# Designing an antibody Fv against a Sphingobium nucleotidyl transferase domain

This site posed a problem of mixed chemistry: aromatic rings lay among charged side chains on a largely helical surface. Covering a ring releases water favorably, but burying a neighboring charge is costly unless it finds a partner. The target was a polymerase nucleotidyl transferase domain-containing protein from Sphingobium. Every structure and binding verdict here came from computation, not experiment.

Target sequence: MVAEAEAINADATMIHTITLLAAFGSYLTDKEVLGDLDVAIQFKPRWTPENFDALKRQFAIDHPMPPSTRRDYFGRMFWPETKLRRRIKVGRGISLHDFSELEILGCPYRVVF

Starting Fv: VH: QVQLVQSGAEVKKPGESVKVSCKASGYTFTNSGSHWVRQAPGQGLEWMGWIRTTYGLPQYNEKFKGRVTITADKSTSTAYMELSSLRSEDTAVYYCARYDEYGNYWGQGTTVTVSS VL: DIQMTQSPSSLSASVGDRVTITCKASQNIDFYLAWYQQKPGKAPKLLISSANKLQSGVPSRFSGSGSGTDFTLTISSLQPEDFATYFCQQDNSDLFTFGQGTKVEIK

The predicted pose of the binder on its target:
């Protein structure tokens, strides 16, 4: 997970930079043999409003959308973020959440990236 | 179950500003686009701009660039549209609209009347 | 900017009639077109996304077709509650543009 975050941040074809990964929930309870590891993620754009359309188009060339994603407006609008999230979830056992969820819930967490 | 509730009607004079709020309930404000659309009396729909709520980064219709400011507050699930240097031609119903993984939602509209 | 042109601007029809509204984009927008219904004093309501994907709760008498630059909304048997203005909208980019609207009046 951390190694993949470093790879994503070094990948010039990505258009977002990961700024935070944090573990929370049952990970912090010393409980073993759980389902998914709960991870919160935060990232920022590498684009500006002025160049976003161009960078989004190039991103879809470099990282083709699955057919269902291409036909759905929400899928097309957020494909760069979806691709990033899929790369972070290398293999199974990770449940990704937006970091703003932790801020709203106020639960404890441990920064790991 | 998602609702977008907008602030109430406004009466303004030319040269003033108006700020319309749009509060979302029943979902998180992440991974969504908050759009603003207006409709002058008897006219069609005119897109004003949008904000990517996760990043707080707006894009505007060039017609309104320099007069419109769109913002979002994730902690209150509220988007805002402010239009400055009002003219009588800005008299319209202003809608917020949201597009996310669950659907397409519209606020009830906010009537802004600009009269001297 | 992608311009959207609807035809006709208005029409009158009877209950039970087949109604067809067309929308033309100034450039290729693939399938990325939505249709909205708006009744007086109400916000627009999404009927169809991606040119032909009927939204949940929308009656099956509504259908959409087309791709590229030419799109059609069809109401197979017009009902009294279908009195409204209809808008097409491209979502090929996040910079939306709407057609000018088509007012459907019941005779």
């Amino acid at each position: 997970m951390v190694a993949e975050a470093e790879a994503i941040n070094a990948d010039a074809t990505m258009i977002h930079t990961i700024t935070l990964l944090a573990a929370f929930g049952s990970y912090l309870t010393d409980k073993e043999v759980l389902g998914d590891l709960d991870v919160a993620i935060q990232f920022k754009p590498r684009w500006t409003p002025e160049n976003f359309d161009a960078l989004k188009r190039q991103f879809a060339i470099d990282h083709p959308m699955p057919p269902s994603t291409r036909r759905d407006y929400f899928g097309r609008m957020f494909w760069p973020e979806t691709k990033l999230r899929r790369r972070i979830k290398v293999g199974r056992g990770i449940s990704l959440h937006d970091f703003s969820e932790l801020e709203i819930l106020g639960c404890p967490y441990r920064v790991v990236f | 179950q998602v609702q977008l509730v907008q602030s109430g009607a406004e009466v303004k004079k030319p040269g003033e500003s108006v700020k319309v709020s749009c509060k979302a309930s029943g979902y998180t404000f992440t991974n969504s686009g908050s759009h603003w659309v207006r409709q002058a009396p008897g006219q069609g729909l005119e897109w004003m701009g949008w904000i990517r709520t996760t990043y707080g980064l707006p894009q505007y219709n060039e017609k309104f660039k320099g007069r419109v400011t769109i913002t979002a507050d994730k902690s209150t699930s509220t988007a805002y549209m402010e239009l400055s240097s009002l003219r009588s031609e800005d008299t319209a119903v202003y809608y917020c609209a949201r597009y996310d993984e669950y659907g397409n939602y519209w606020g009830q509209g906010t009537t802004v009347t600009v009269s001297s | 900017d992608i311009q959207m042109t609807q035809s006709p601007s208005s029409l009158s029809a009877s209950v039970g009639d087949r109604v067809t509204i067309t929308c033309k984009a100034s450039q290729n927008i693939d399938f990325y077109l939505a249709w909205y219904q708006q009744k007086p004093g109400k916000a627009p309501k999404l009927l169809i996304s991606s040119a032909n994907k009927l939204q949940s709760g929308v009656p099956s008498r509504f259908s959409g077709s087309g791709s590229g630059t030419d799109f059609t909304l069809t109401i197979s048997s017009l009902q009294p509650e279908d009195f409204a203005t209809y808008f097409c909208q491209q979502d090929n980019s996040d910079l939306f543009t709407f057609g000018q609207g088509t007012k459907v009046e019941i005779k």

Numbering runs sequentially along each chain rather than by an antibody scheme. In the starting model, VH Y55 sat among target H16, F43, P45, W47 and E81. VH Y99, VL D91 and VL F96 surrounded target Y73, and VL D91 also formed a salt bridge with target R76. Each variant was built from, and compared with, the best design so far, called the incumbent.

## N to L at VH position 31

The binder with N to L at VH position 31 was predicted to outbind the starting design, and became the incumbent. In CDR-H1, asparagine had touched target F74 and hydrogen-bonded to target R85. Leucine gave up that bond but lay against target F74, F78 and E81, suggesting that this aromatic patch suited a nonpolar side chain.

New contacts elsewhere may have helped: VH Y27 hydrogen-bonded to target E101, VH F29 met target I104, and VL F31 met target R70.

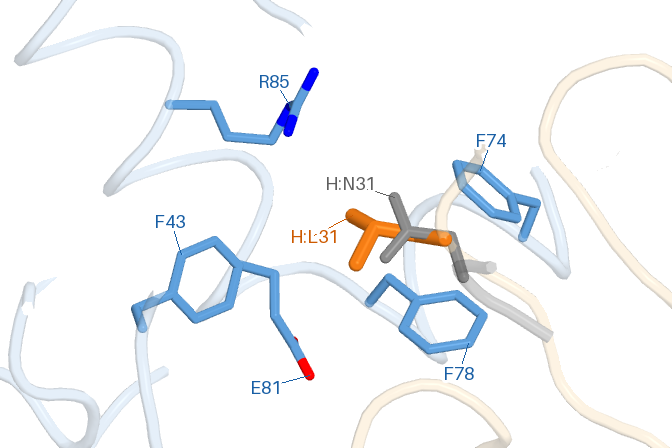
VH position 31 with the old N in gray, the new L in orange, and target F43, F74, F78, E81 and R85 in blue. Here and below, any dashes link polar atoms that lie close in one sampled model; a bond that most other predictions lack is treated as absent in the text.

## L to Y at VH position 31 and E to M at VH position 101

In simulations of the complex, the variant with L to Y at VH position 31 and E to M at VH position 101 was predicted to bind less favorably than the incumbent. Tyrosine kept target F78 and E81 but lost F74, while methionine in CDR-H3 touched target F74 as glutamate had. VH T30 gained target D98, but VH Y27 and F29 lost their hold on target E101 and I104. The larger ring may have displaced CDR-H1, although neither substitution was tested alone.

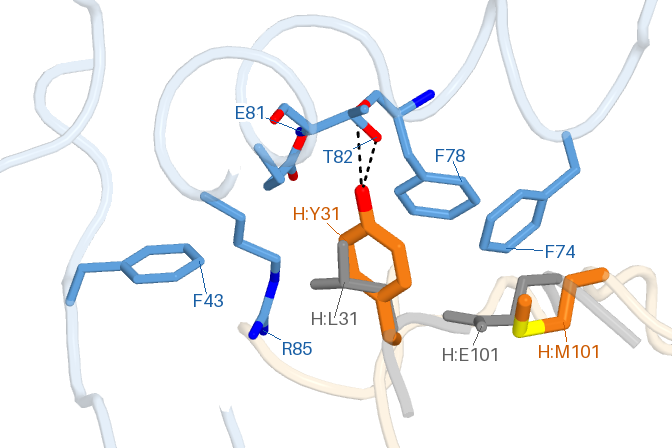
L to Y at VH position 31 and E to M at VH position 101, with target residues including F74, F78 and E81.

## F to R at VH position 29 and L to S at VH position 31

The predicted effect on affinity of F to R at VH position 29 with L to S at VH position 31 was detrimental. Phenylalanine had rested on target E101 and I104, and leucine on the aromatic patch. Neither replacement made a lasting contact, and VH Y27 lost its hydrogen bond. Together, the polar residues probably deprived CDR-H1 of useful nonpolar surface.

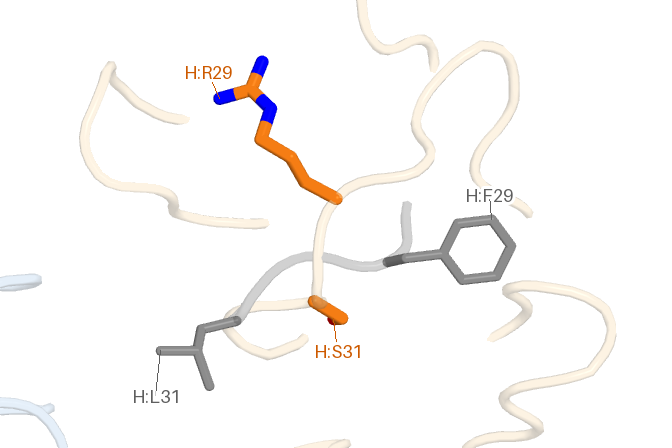
F to R at VH position 29 and L to S at VH position 31, with the old binder superimposed on the new pose.

## T to Y at VH position 54

Following T to Y at VH position 54, the modelled complex showed impaired binding. This CDR-H2 threonine had only grazed target D98. Tyrosine lay against target F43 and D98 and hydrogen-bonded to the F43 backbone, but the bond from VH Y27 to target E101 disappeared. The local gains may have come at the expense of fit in the neighboring loop.

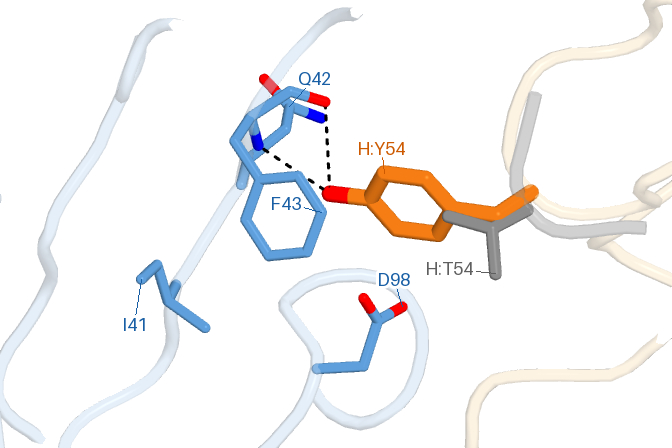
T to Y at VH position 54, beside target I41, Q42, F43 and D98.

## F to V at VH position 29 and Y to T at VH position 55

It seemed that F to V at VH position 29 with Y to T at VH position 55 left predicted affinity far lower. The complex could not be modelled reliably, so the new contacts were unknown. VH Y55 had filled a ring-lined site and hydrogen-bonded to target H16 and E81, while VH F29 had covered target E101 and I104. Short side chains plausibly could not reach these partners, but the loss could not be assigned to either substitution.

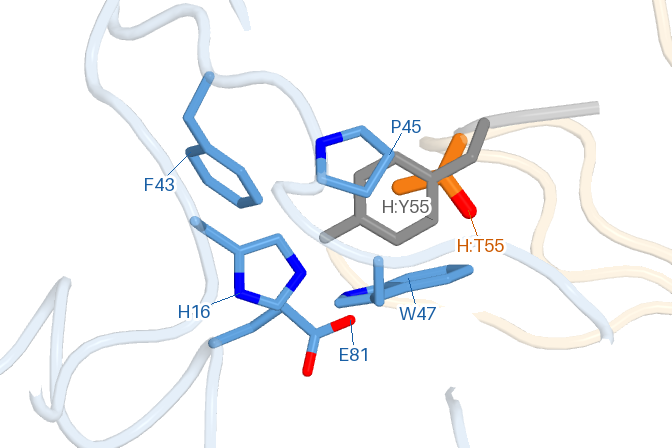
Y to T at VH position 55, with target H16, F43, P45, W47 and E81.

## R to A at VH position 52

The binder with R to A at VH position 52 was predicted to underperform the incumbent by a wide margin. This CDR-H2 arginine had lain against target W47, F52 and F78, hydrogen-bonded to the target M77 backbone and formed a salt bridge with target E81. The alanine variant gave no trustworthy binding geometry. Arginine's long stem and charged tip apparently mattered much more than any repulsion from nearby target K56.

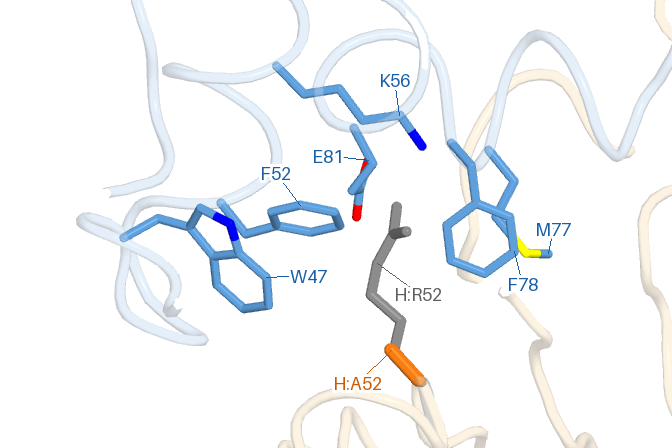
R to A at VH position 52, with target W47, F52, K56, M77, F78 and E81.

## R to V at VH position 52

In simulations, the variant with R to V at VH position 52 was predicted to bind less favorably than the incumbent. Of arginine's partners, valine retained only target F78, and the VH Y27 hydrogen bond was also lost. That remnant of packing may explain why the setback was smaller than with alanine.

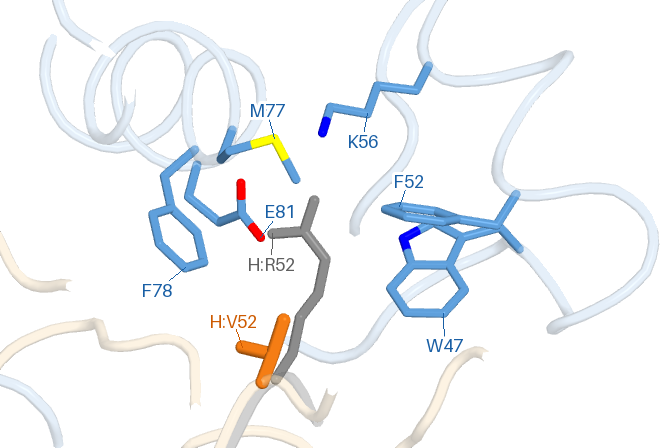
R to V at VH position 52, with target W47, F52, K56, M77, F78 and E81.

## T to R at VH position 54

The computed effect on affinity of T to R at VH position 54 was strongly detrimental. Where threonine had made little contact, arginine reached target F43 and formed a salt bridge with target D98, but also approached the positive target R85. Contacts from VH Y27, VH L31 and VL S50 to target E101, E81 and R71, respectively, vanished. Repulsion and added bulk probably outweighed the new ion pair.

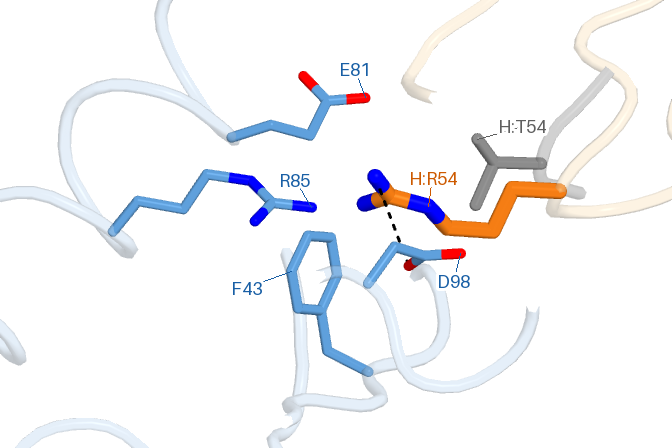
T to R at VH position 54, with target F43, E81, R85 and D98.

## F to E at VL position 31 and K to R at VL position 53

Following F to E at VL position 31 and K to R at VL position 53, the complex showed improved predicted binding. Both substitutions joined VH L31 in the new incumbent.

In CDR-L1, phenylalanine had leaned on target R70 and R71, whereas glutamate merely brushed R70. In CDR-L2, lysine's salt bridge with target D72 gave way to arginine lying against target R71. VL S50 lost its packing against that residue, and VL N52 its hydrogen bond to it. These contacts did not explain the gain. A negative charge near two target arginines may have helped at a distance, but neither substitution was isolated.

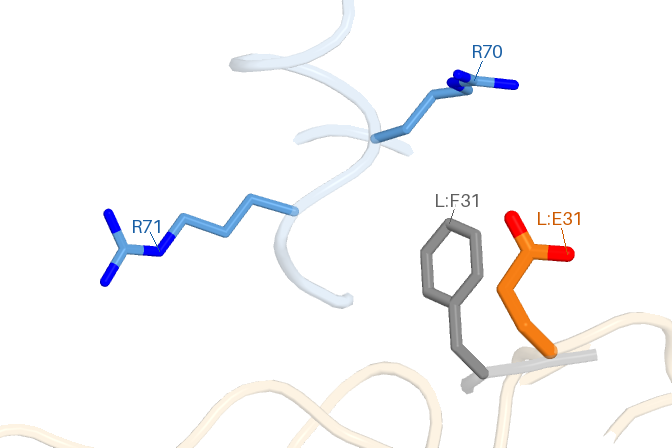
F to E at VL position 31, beside target R70 and R71.

## R to M at VH position 52 and T to Y at VH position 54

It appeared that R to M at VH position 52 with T to Y at VH position 54 left expected affinity lower. Methionine preserved contact with target W47, F52 and F78 but could not replace the salt bridge to target E81. Tyrosine added contact with target F43 and a hydrogen bond to target D98. The missing charge was a plausible cost, though this tyrosine had already been unfavorable alone.

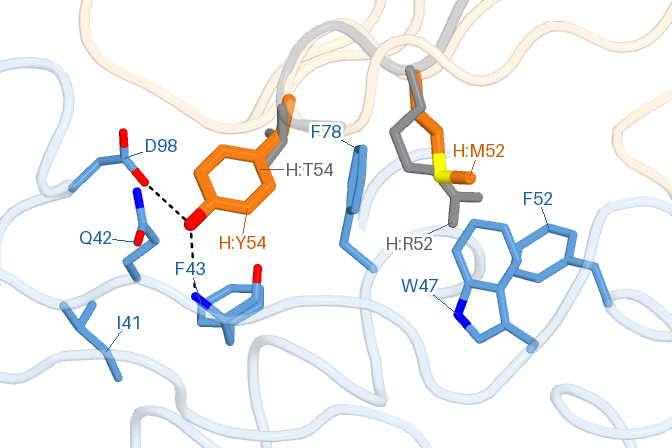
R to M at VH position 52 and T to Y at VH position 54, with target residues including F43, W47, F52, F78 and D98.

## S to A at VH position 32

The binder with S to A at VH position 32 was predicted to underperform the incumbent. Both residues only skimmed target F78, so direct contact offered no explanation. VH H35 and VL S50 gained packing against target Y73 and R71, respectively, while VH Q59 lost its hydrogen bond to the target P49 backbone. Removing a CDR-H1 hydroxyl may have altered how the Fv sat.

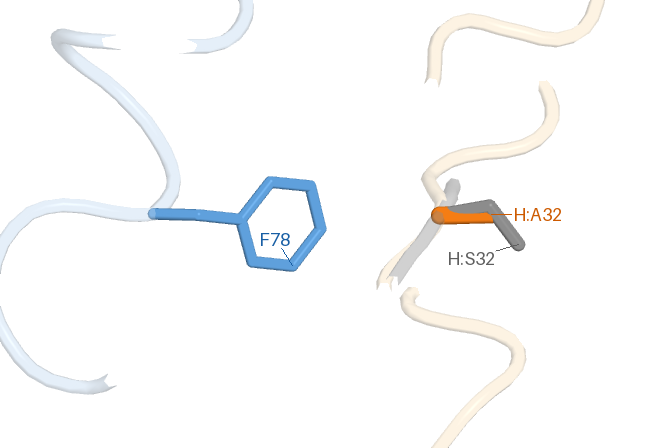
S to A at VH position 32, beside target F78.

## T to Y at VH position 54 and Y to N at VH position 99

In simulations, the variant with T to Y at VH position 54 and Y to N at VH position 99 was predicted to bind far less favorably than the incumbent. The new tyrosine hydrogen-bonded to target D98 and the target F43 backbone, and asparagine in CDR-H3 still touched target Y73. VL E31 gained a salt bridge with target R70, but VH R52 lost target F78 and VL D94 lost target M77. Adding bulk in one loop while removing it from another may have loosened the nonpolar packing.

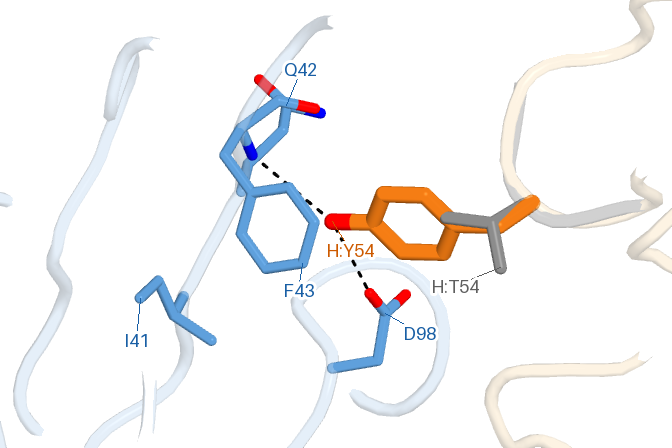
T to Y at VH position 54, with target I41, Q42, F43 and D98.

## Y to L at VL position 32 and S to N at VL position 50

The expected effect on affinity of Y to L at VL position 32 with S to N at VL position 50 was detrimental. Leucine in CDR-L1 kept tyrosine's contact with target R76, but asparagine in CDR-L2 lost serine's hydrogen bond to the target R71 backbone. Hydrogen bonds from VH Q59 to target P49 and from VL D94 to target Y73 also disappeared. The pair probably disturbed polar contacts that needed precise spacing.

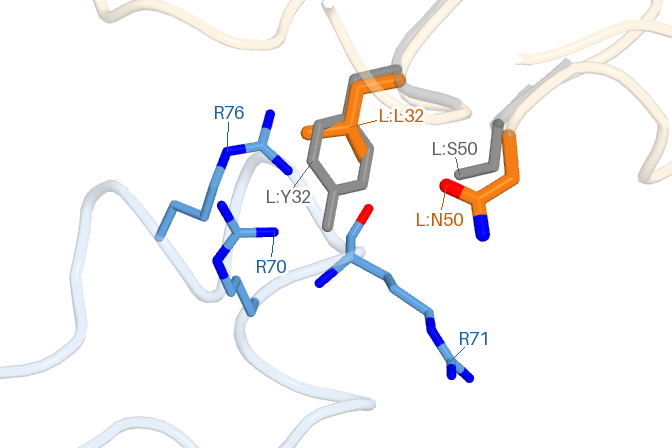
Y to L at VL position 32 and S to N at VL position 50, with target R70, R71 and R76 and the old binder superimposed on the new pose.

## Y to N at VH position 99

Following Y to N at VH position 99 alone, the modelled complex showed impaired binding. Asparagine still met target Y73, but VH H35 and VL D94 lost their hydrogen bonds to that residue, and VH R52 lost target F78. A new salt bridge between VL E31 and target R70 did not compensate. The binder's ring may have held target Y73 in position for its other partners.

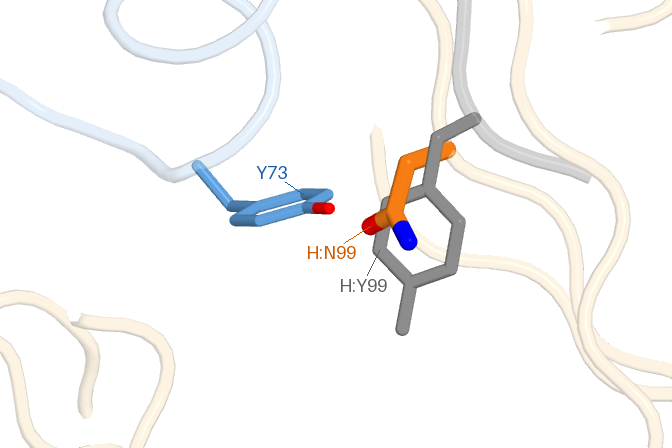
Y to N at VH position 99, beside target Y73.

## L to F at VH position 31

It seemed that L to F at VH position 31 left predicted affinity lower. Phenylalanine kept target F78 and E81 and reached target F43 and R85, but lost target F74. VH F29 came away from target E101 and I104, and VH Y55 no longer packed against target E81. As with tyrosine here, a ring appeared too bulky to preserve the surrounding fit.

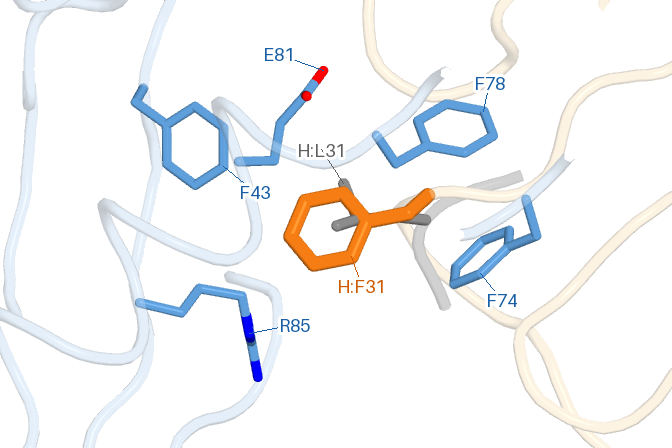
L to F at VH position 31, with target F43, F74, F78, E81 and R85.

## The resulting design

The best design carried N to L at VH position 31, F to E at VL position 31 and K to R at VL position 53. It was predicted to bind far better than the start, with moderate confidence in the modelled interface.

Final Fv: VH: QVQLVQSGAEVKKPGESVKVSCKASGYTFTLSGSHWVRQAPGQGLEWMGWIRTTYGLPQYNEKFKGRVTITADKSTSTAYMELSSLRSEDTAVYYCARYDEYGNYWGQGTTVTVSS VL: DIQMTQSPSSLSASVGDRVTITCKASQNIDEYLAWYQQKPGKAPKLLISSANRLQSGVPSRFSGSGSGTDFTLTISSLQPEDFATYFCQQDNSDLFTFGQGTKVEIK

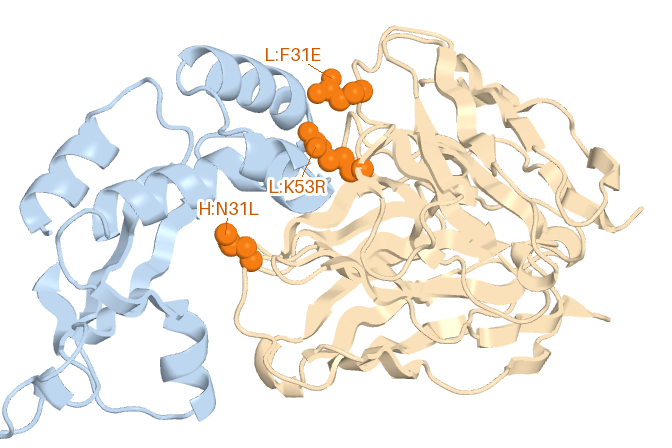
The final complex, with the target pale blue, the binder pale orange and the substituted side chains as orange spheres.

## What this target wants from a binder

The predictions favored a medium-sized aliphatic residue at VH position 31, against target F74 and F78, and arginine at VH position 52, which both covered target rings and paired with target E81. They favored tyrosine at VH position 99, beside target Y73, and small threonine at VH position 54.

Evidence from paired substitutions was less specific. It supported keeping aromatic VH F29, VH Y55 and VL Y32 and small, polar VL S50, and placing VL E31 and R53 together near target R70 and R71.

The predictions argued against rings at VH position 31, bulk or positive charge at VH position 54, shortening VH R52 and removing the hydroxyl of VH S32. An added local contact was often a poor trade when established contacts elsewhere gave way.